Engineer: How does a small helical binder settle against a site where aromatic rings, charged side chains and exposed backbone lie side by side? The target is 5-formyltetrahydrofolate cyclo-ligase from Bacillota, and the minibinder has 82 residues.

Target: MAEAKRLLREKVLSLRAAMNRDERTMYSQKIQGLVTQTPEFLEANTIMLFLNFRDEIETTELTQQVLDLGKRLVLPRCAPKGMLILSQIRDLEKDIEPGRWGIREPKLEGLTRVLPEEIDCIVVPGVAFDRQGNRLGYGGGYYDRLFERVRETTPKIALAFHCQIVESIPVEVYDKKIDALITERGIMRFD

Starting binder: MEEEEKEELIEEIIDEAYKYPEEFEEYLEENASPESKEVLERFLDGLALFWARGAPPPAEEFTIEQLRDFLELAKQLEEEEQ

Analyst: Every structure and effect here is computed by comparing predicted interfaces, and none is measured. Each round makes replacements in the best binder so far, the template.

Engineer: Round one makes Y18V and R53L. Binder Y18, in helix 1, rests on target R6. R53, in helix 3, pairs with target E56, hydrogen-bonds to the L51 backbone and touches I103. What happens?

Analyst: The pair is predicted to be deleterious, so the template stays. No reliable pose emerges. Leucine cannot make arginine's polar bonds, a plausible cost, though Y18V may contribute.

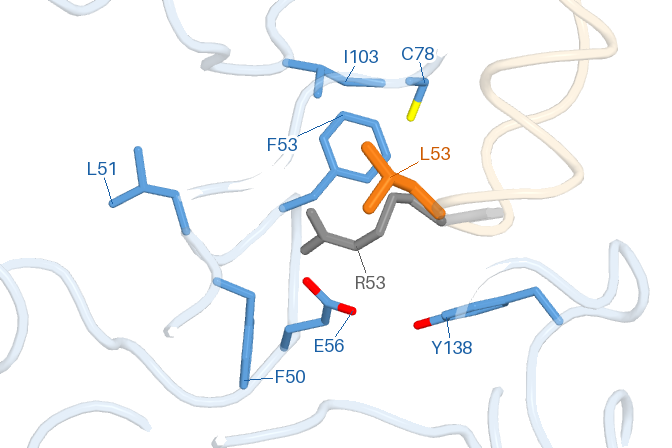
R53L near target L51, E56 and I103, with the old side chain gray, the new one orange and target residues blue. In every panel, a dashed line is a polar contact in that particular model; the discussion ignores those that don't recur across predictions.

Engineer: And Y18F, at that R6 contact, with E29D, where helix 2 forms a salt bridge to target K81?

Analyst: These are also predicted to be deleterious and are dropped. Conservative as they look, they leave the pose uncertain, so contacts offer no explanation.

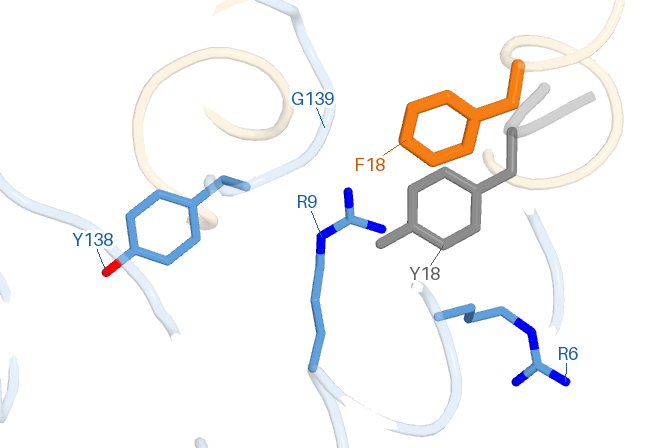
Y18F near target R6, Y138 and G139.

Engineer: What about D45H and A55V? D45, in helix 3, pairs with target R100 and touches W101, while loop residue A55 meets target F53 and I103.

Analyst: Predicted to be beneficial, they enter the template. H45 hydrogen-bonds to target E105 and the C78 backbone, and V55 keeps alanine's partners. Removing a negative charge near E105 may help, as may the larger nonpolar surface of valine.

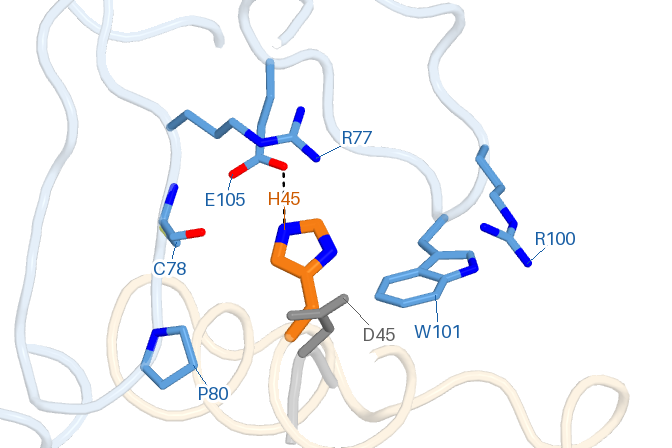
D45H among target C78, R100, W101 and E105.

Engineer: Next come E26K in helix 2 and L44K in helix 3. E26 lies against target K81, and L44 grazes target P80.

Analyst: The predicted effect is deleterious, and neither is kept. K44 rests on P80, but K26 loses steady contact, perhaps repelled by K81.

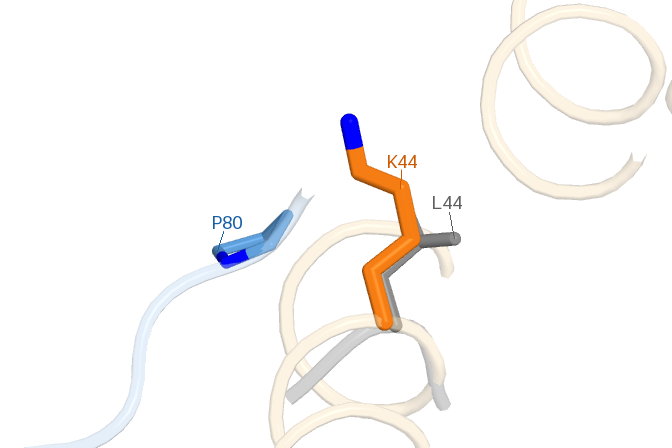
L44K beside target P80.

Engineer: How do P21N, R42K, F50Y and W51M fare? Loop residue P21 has no steady partner. In helix 3, R42 sits near target R100, F50 brushes target Y138, and W51 touches target Y142 and bonds backbone to backbone with G140.

Analyst: Together they are predicted to be beneficial, and all carry forward. M51 keeps the backbone bond and nestles against G140, K42 meets target W101, and N21 and Y50 make only glancing contacts. Binder Y18 gains a hydrogen bond to the Y138 backbone. Less repulsion from R100 or a closer fit at G140 could be responsible.

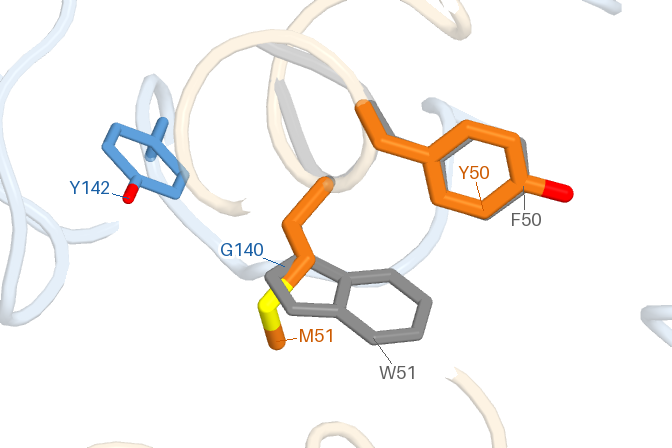
W51M and F50Y with target G140 and Y142.

Engineer: Then E22K and A48G? E22, in helix 2, touches target K81 and pairs with R145. A48, in helix 3, sits against target C78, A79 and Y142.

Analyst: This round is predicted to be strongly deleterious and is discarded. K22 disengages, G48 only skims C78 and Y142, and binder H45 loses its C78 bond. Reversing a charge beside basic residues and deleting a helix-favoring methyl group probably both hurt.

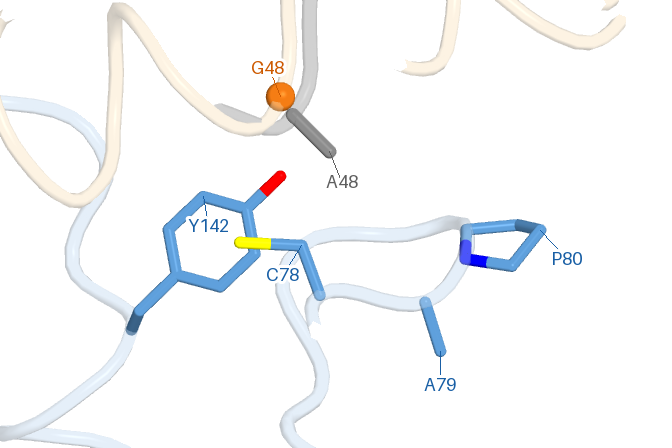
A48G beside target C78, A79 and Y142.

Engineer: What of E26D and P57I? E26 now forms a salt bridge with target K81, and loop residue P57 grazes target W101.

Analyst: They are predicted to be beneficial and join the template. D26 keeps the bridge, and I57 has no steady partner. Binder P56 now reaches target F53 and R54, and binder E61 reaches W101, so removing a proline may let the loop settle differently.

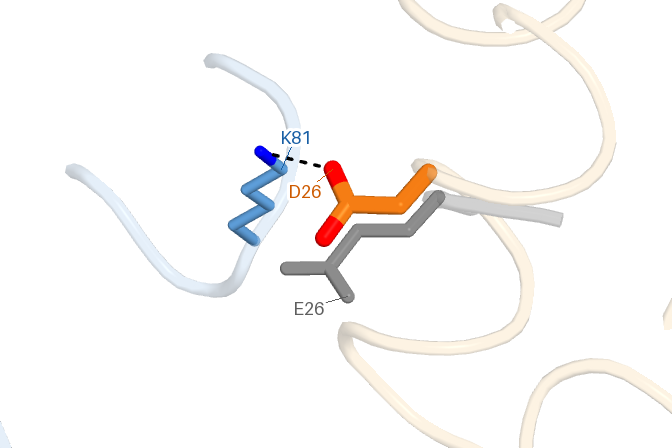
E26D beside target K81.

Engineer: I64L and R68K alter helix 4 residues without lasting target contacts. Any effect?

Analyst: The prediction is neutral, leaving the template unchanged. Neither new residue engages the target, consistent with mild replacements outside the interface.

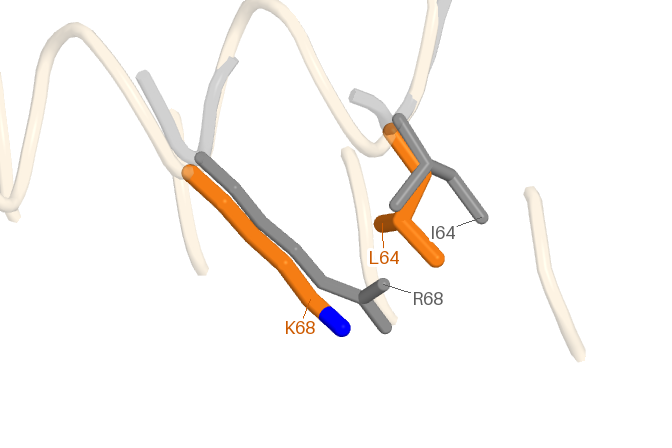
I64L and R68K, with no target residue close enough to draw.

Engineer: Consider E25R, L49F, P56Q and P58L. E25, in helix 2, touches target P80 and bonds to the K81 backbone. L49, in helix 3, lies against target C78, W101, I103 and E105. The loop prolines cover target F53, R54 and W101.

Analyst: That set is predicted to be strongly deleterious, and the template stands. With no dependable pose, crowding by phenylalanine and repulsion between R25 and K81 are only guesses.

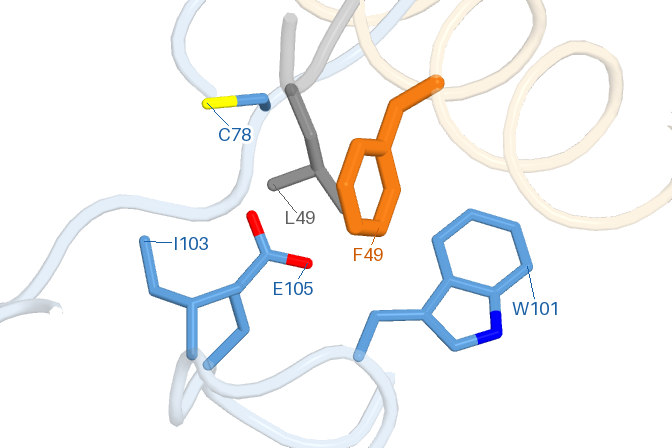
L49F laid onto the earlier design's pose, near target C78, W101, I103 and E105.

Engineer: And E22H, A48L, L49R and V55R? E22 touches target K81, A48 and L49 share target C78, and V55 meets target F53 and I103.

Analyst: Again the predicted effect is strongly deleterious, and nothing is kept. The binder cannot be placed with confidence. Arginines probably suit these largely nonpolar contacts poorly, but no replacement is isolated.

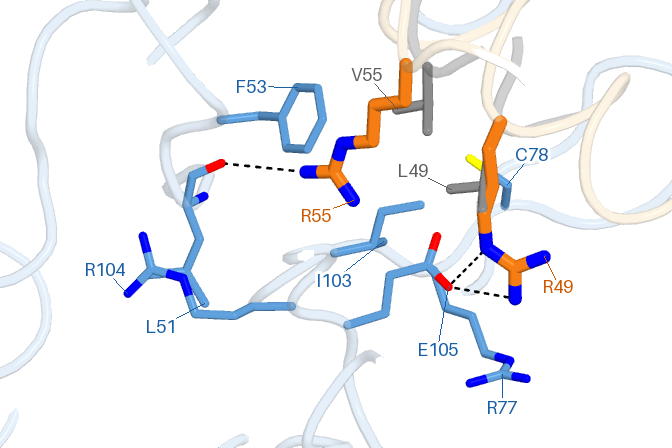
L49R and V55R near target F53, C78 and I103.

Engineer: What follows from G46Y, A48W and P56Q? G46, in helix 3, skims target W101, A48 touches target C78, A79 and Y142, and P56 meets target F53 and R54.

Analyst: They are predicted to be deleterious and are set aside. Y46 rests on W101, W48 trades Y142 for target P80, and Q56 scarcely reaches R54. Binder M51, A52 and P58 all lose contacts, suggesting that the added bulk displaces its neighbors.

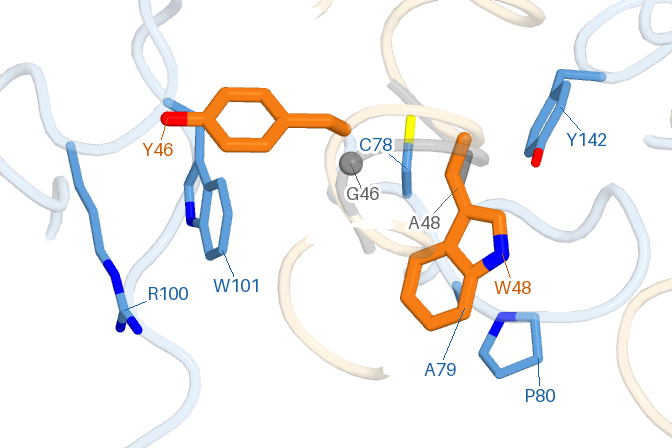
A48W and G46Y near target C78, P80, W101 and Y142.

Engineer: How about M1S at the amino terminus, E38K in helix 3 and I64L? None of the old residues steadily touches the target.

Analyst: The trio is predicted to be beneficial and updates the template. The new residues make no steady contact either. Binder K42 gains contact with target R100, but that hardly explains the result.

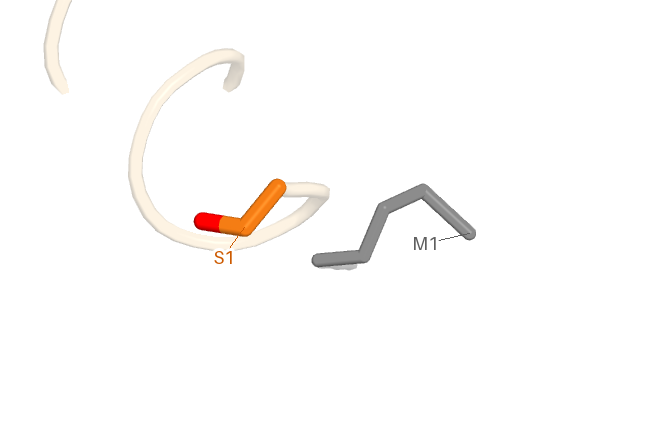
M1S, with no target residue close enough to draw.

Engineer: Now H45Q and V55L. H45 currently hydrogen-bonds to target R100 and E105, and V55 touches target F53, W101 and I103.

Analyst: This pairing is predicted to be deleterious, so histidine and valine remain. Q45 bonds to the target's C78 backbone instead of R100 and E105, and L55 loses I103. Either loss could matter.

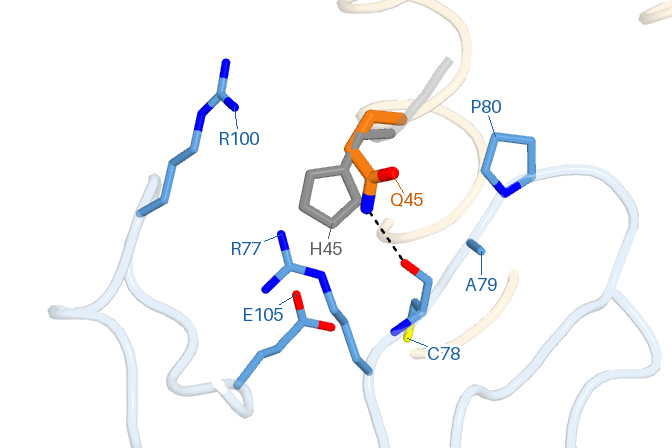
H45Q near target C78, R100 and E105.

Engineer: What about D26L, at the salt bridge to target K81, and A48Y, against target C78, A79 and Y142?

Analyst: The prediction is deleterious, and the template holds. L26 loses the bridge, Y48 exchanges Y142 for target P80, and binder M51 also leaves Y142. The resemblance to tryptophan suggests limited room at position 48, though the lost charge may count too.

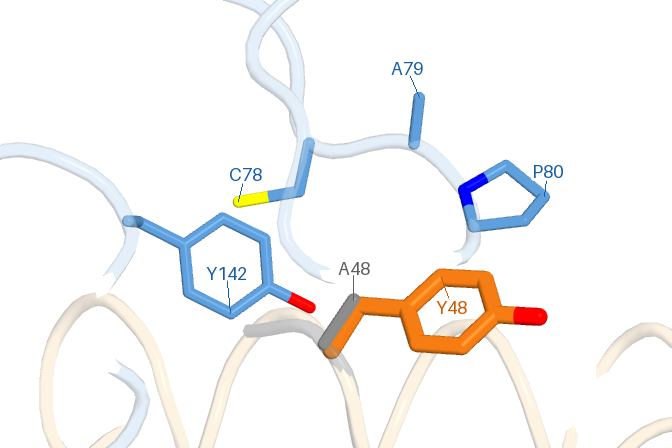
A48Y beside target C78, A79, P80 and Y142.

Engineer: And E16Y in helix 1 with D69E in helix 4, both at positions lacking steady target partners?

Analyst: They are predicted to be beneficial and are adopted. Neither engages the target, and binder M51 loses target Y142, so the contacts leave this gain unexplained.

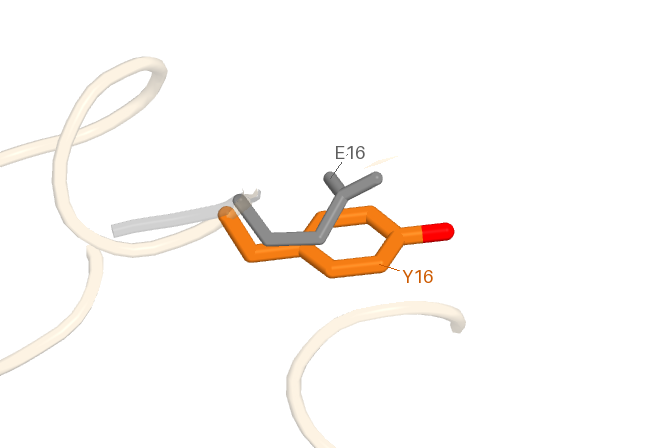
E16Y, with no target residue close enough to draw.

Engineer: E41D, H45F and Y50D all lie in helix 3. E41 pairs with target R100, H45 bonds to target R100, E105 and the C78 backbone, and Y50 brushes target Y138. How do they fare?

Analyst: Predicted to be strongly deleterious, they are rejected. D41 loses its bridge, F45 lies against target A79 and P80 without hydrogen bonds, and D50 still only brushes Y138. Dismantling the polar network around R100 is a likely cause.

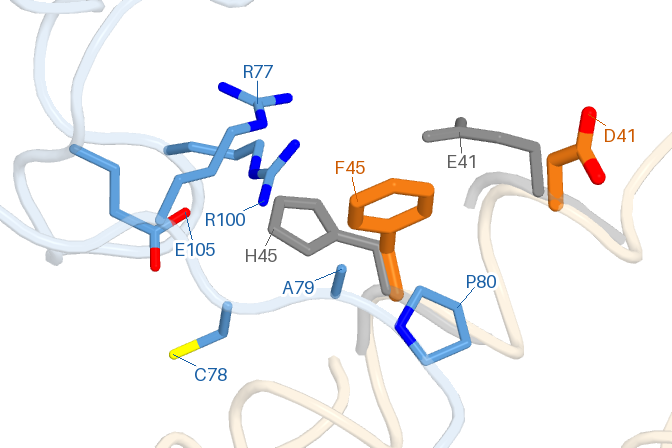
H45F and E41D near target A79, P80, R100 and E105.

Engineer: What about A48G with R53M? A48 retains its C78, A79 and Y142 contacts on the target. R53 bonds to target E56 and the L51 backbone while touching I103 and P125.

Analyst: The combination is predicted to be strongly deleterious and is not kept. M53 retains only I103, G48 makes faint contact, and binder H45 loses bonds to target C78 and R100. Both replacements plausibly contribute, although neither appears alone.

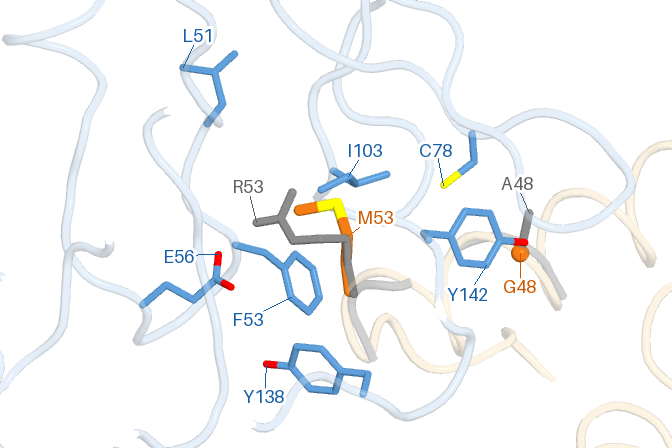
R53M and A48G near target L51, E56, C78 and Y142.

Engineer: Which design comes out best?

Analyst: The round fifteen template, whose predicted interface is confident and far better than the starting one. It carries M1S, E16Y, P21N, E26D, E38K, R42K, D45H, F50Y, W51M, A55V, P57I, I64L and D69E.

Final binder: SEEEEKEELIEEIIDYAYKYNEEFEDYLEENASPESKKVLEKFLHGLALYMARGVPIPAEEFTLEQLREFLELAKQLEEEEQ

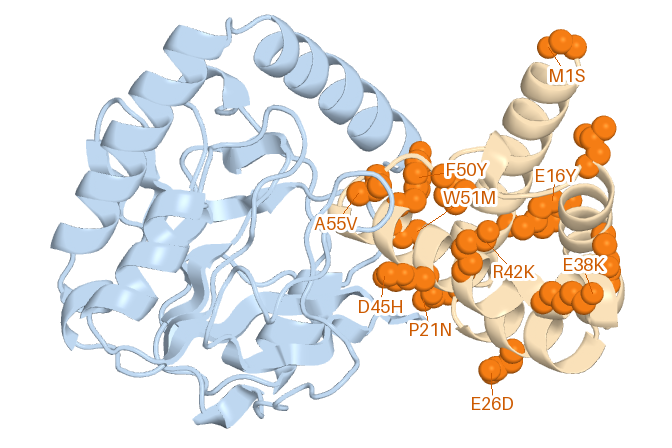
The final complex, with the target pale blue, the binder pale orange and side chains that differ from the start as orange spheres.

Engineer: So what does this target want from a binder?

Analyst: Because replacements come in groups, preferences at single positions are inferences. The predictions favor an interface carried by helix 3, with histidine at 45 bonding to target C78, R100 and E105, and arginine at 53 reaching target E56 and the L51 backbone. Between them they favor a small alanine at 48 and leucine at 49, while the backbone at 51 bonds to target G140.

In the following loop, they favor valine at 55 and prolines at 56 and 58 over the target's F53 and W101 surface. Acidic residues at binder positions 22, 25 and 26 suit target K81, as glutamate at 41 suits target R100. The predictions disfavor positive charges facing K81, glycine or bulky residues at 48, arginines at 49 and 55, and nonpolar substitutes at 45 and 53.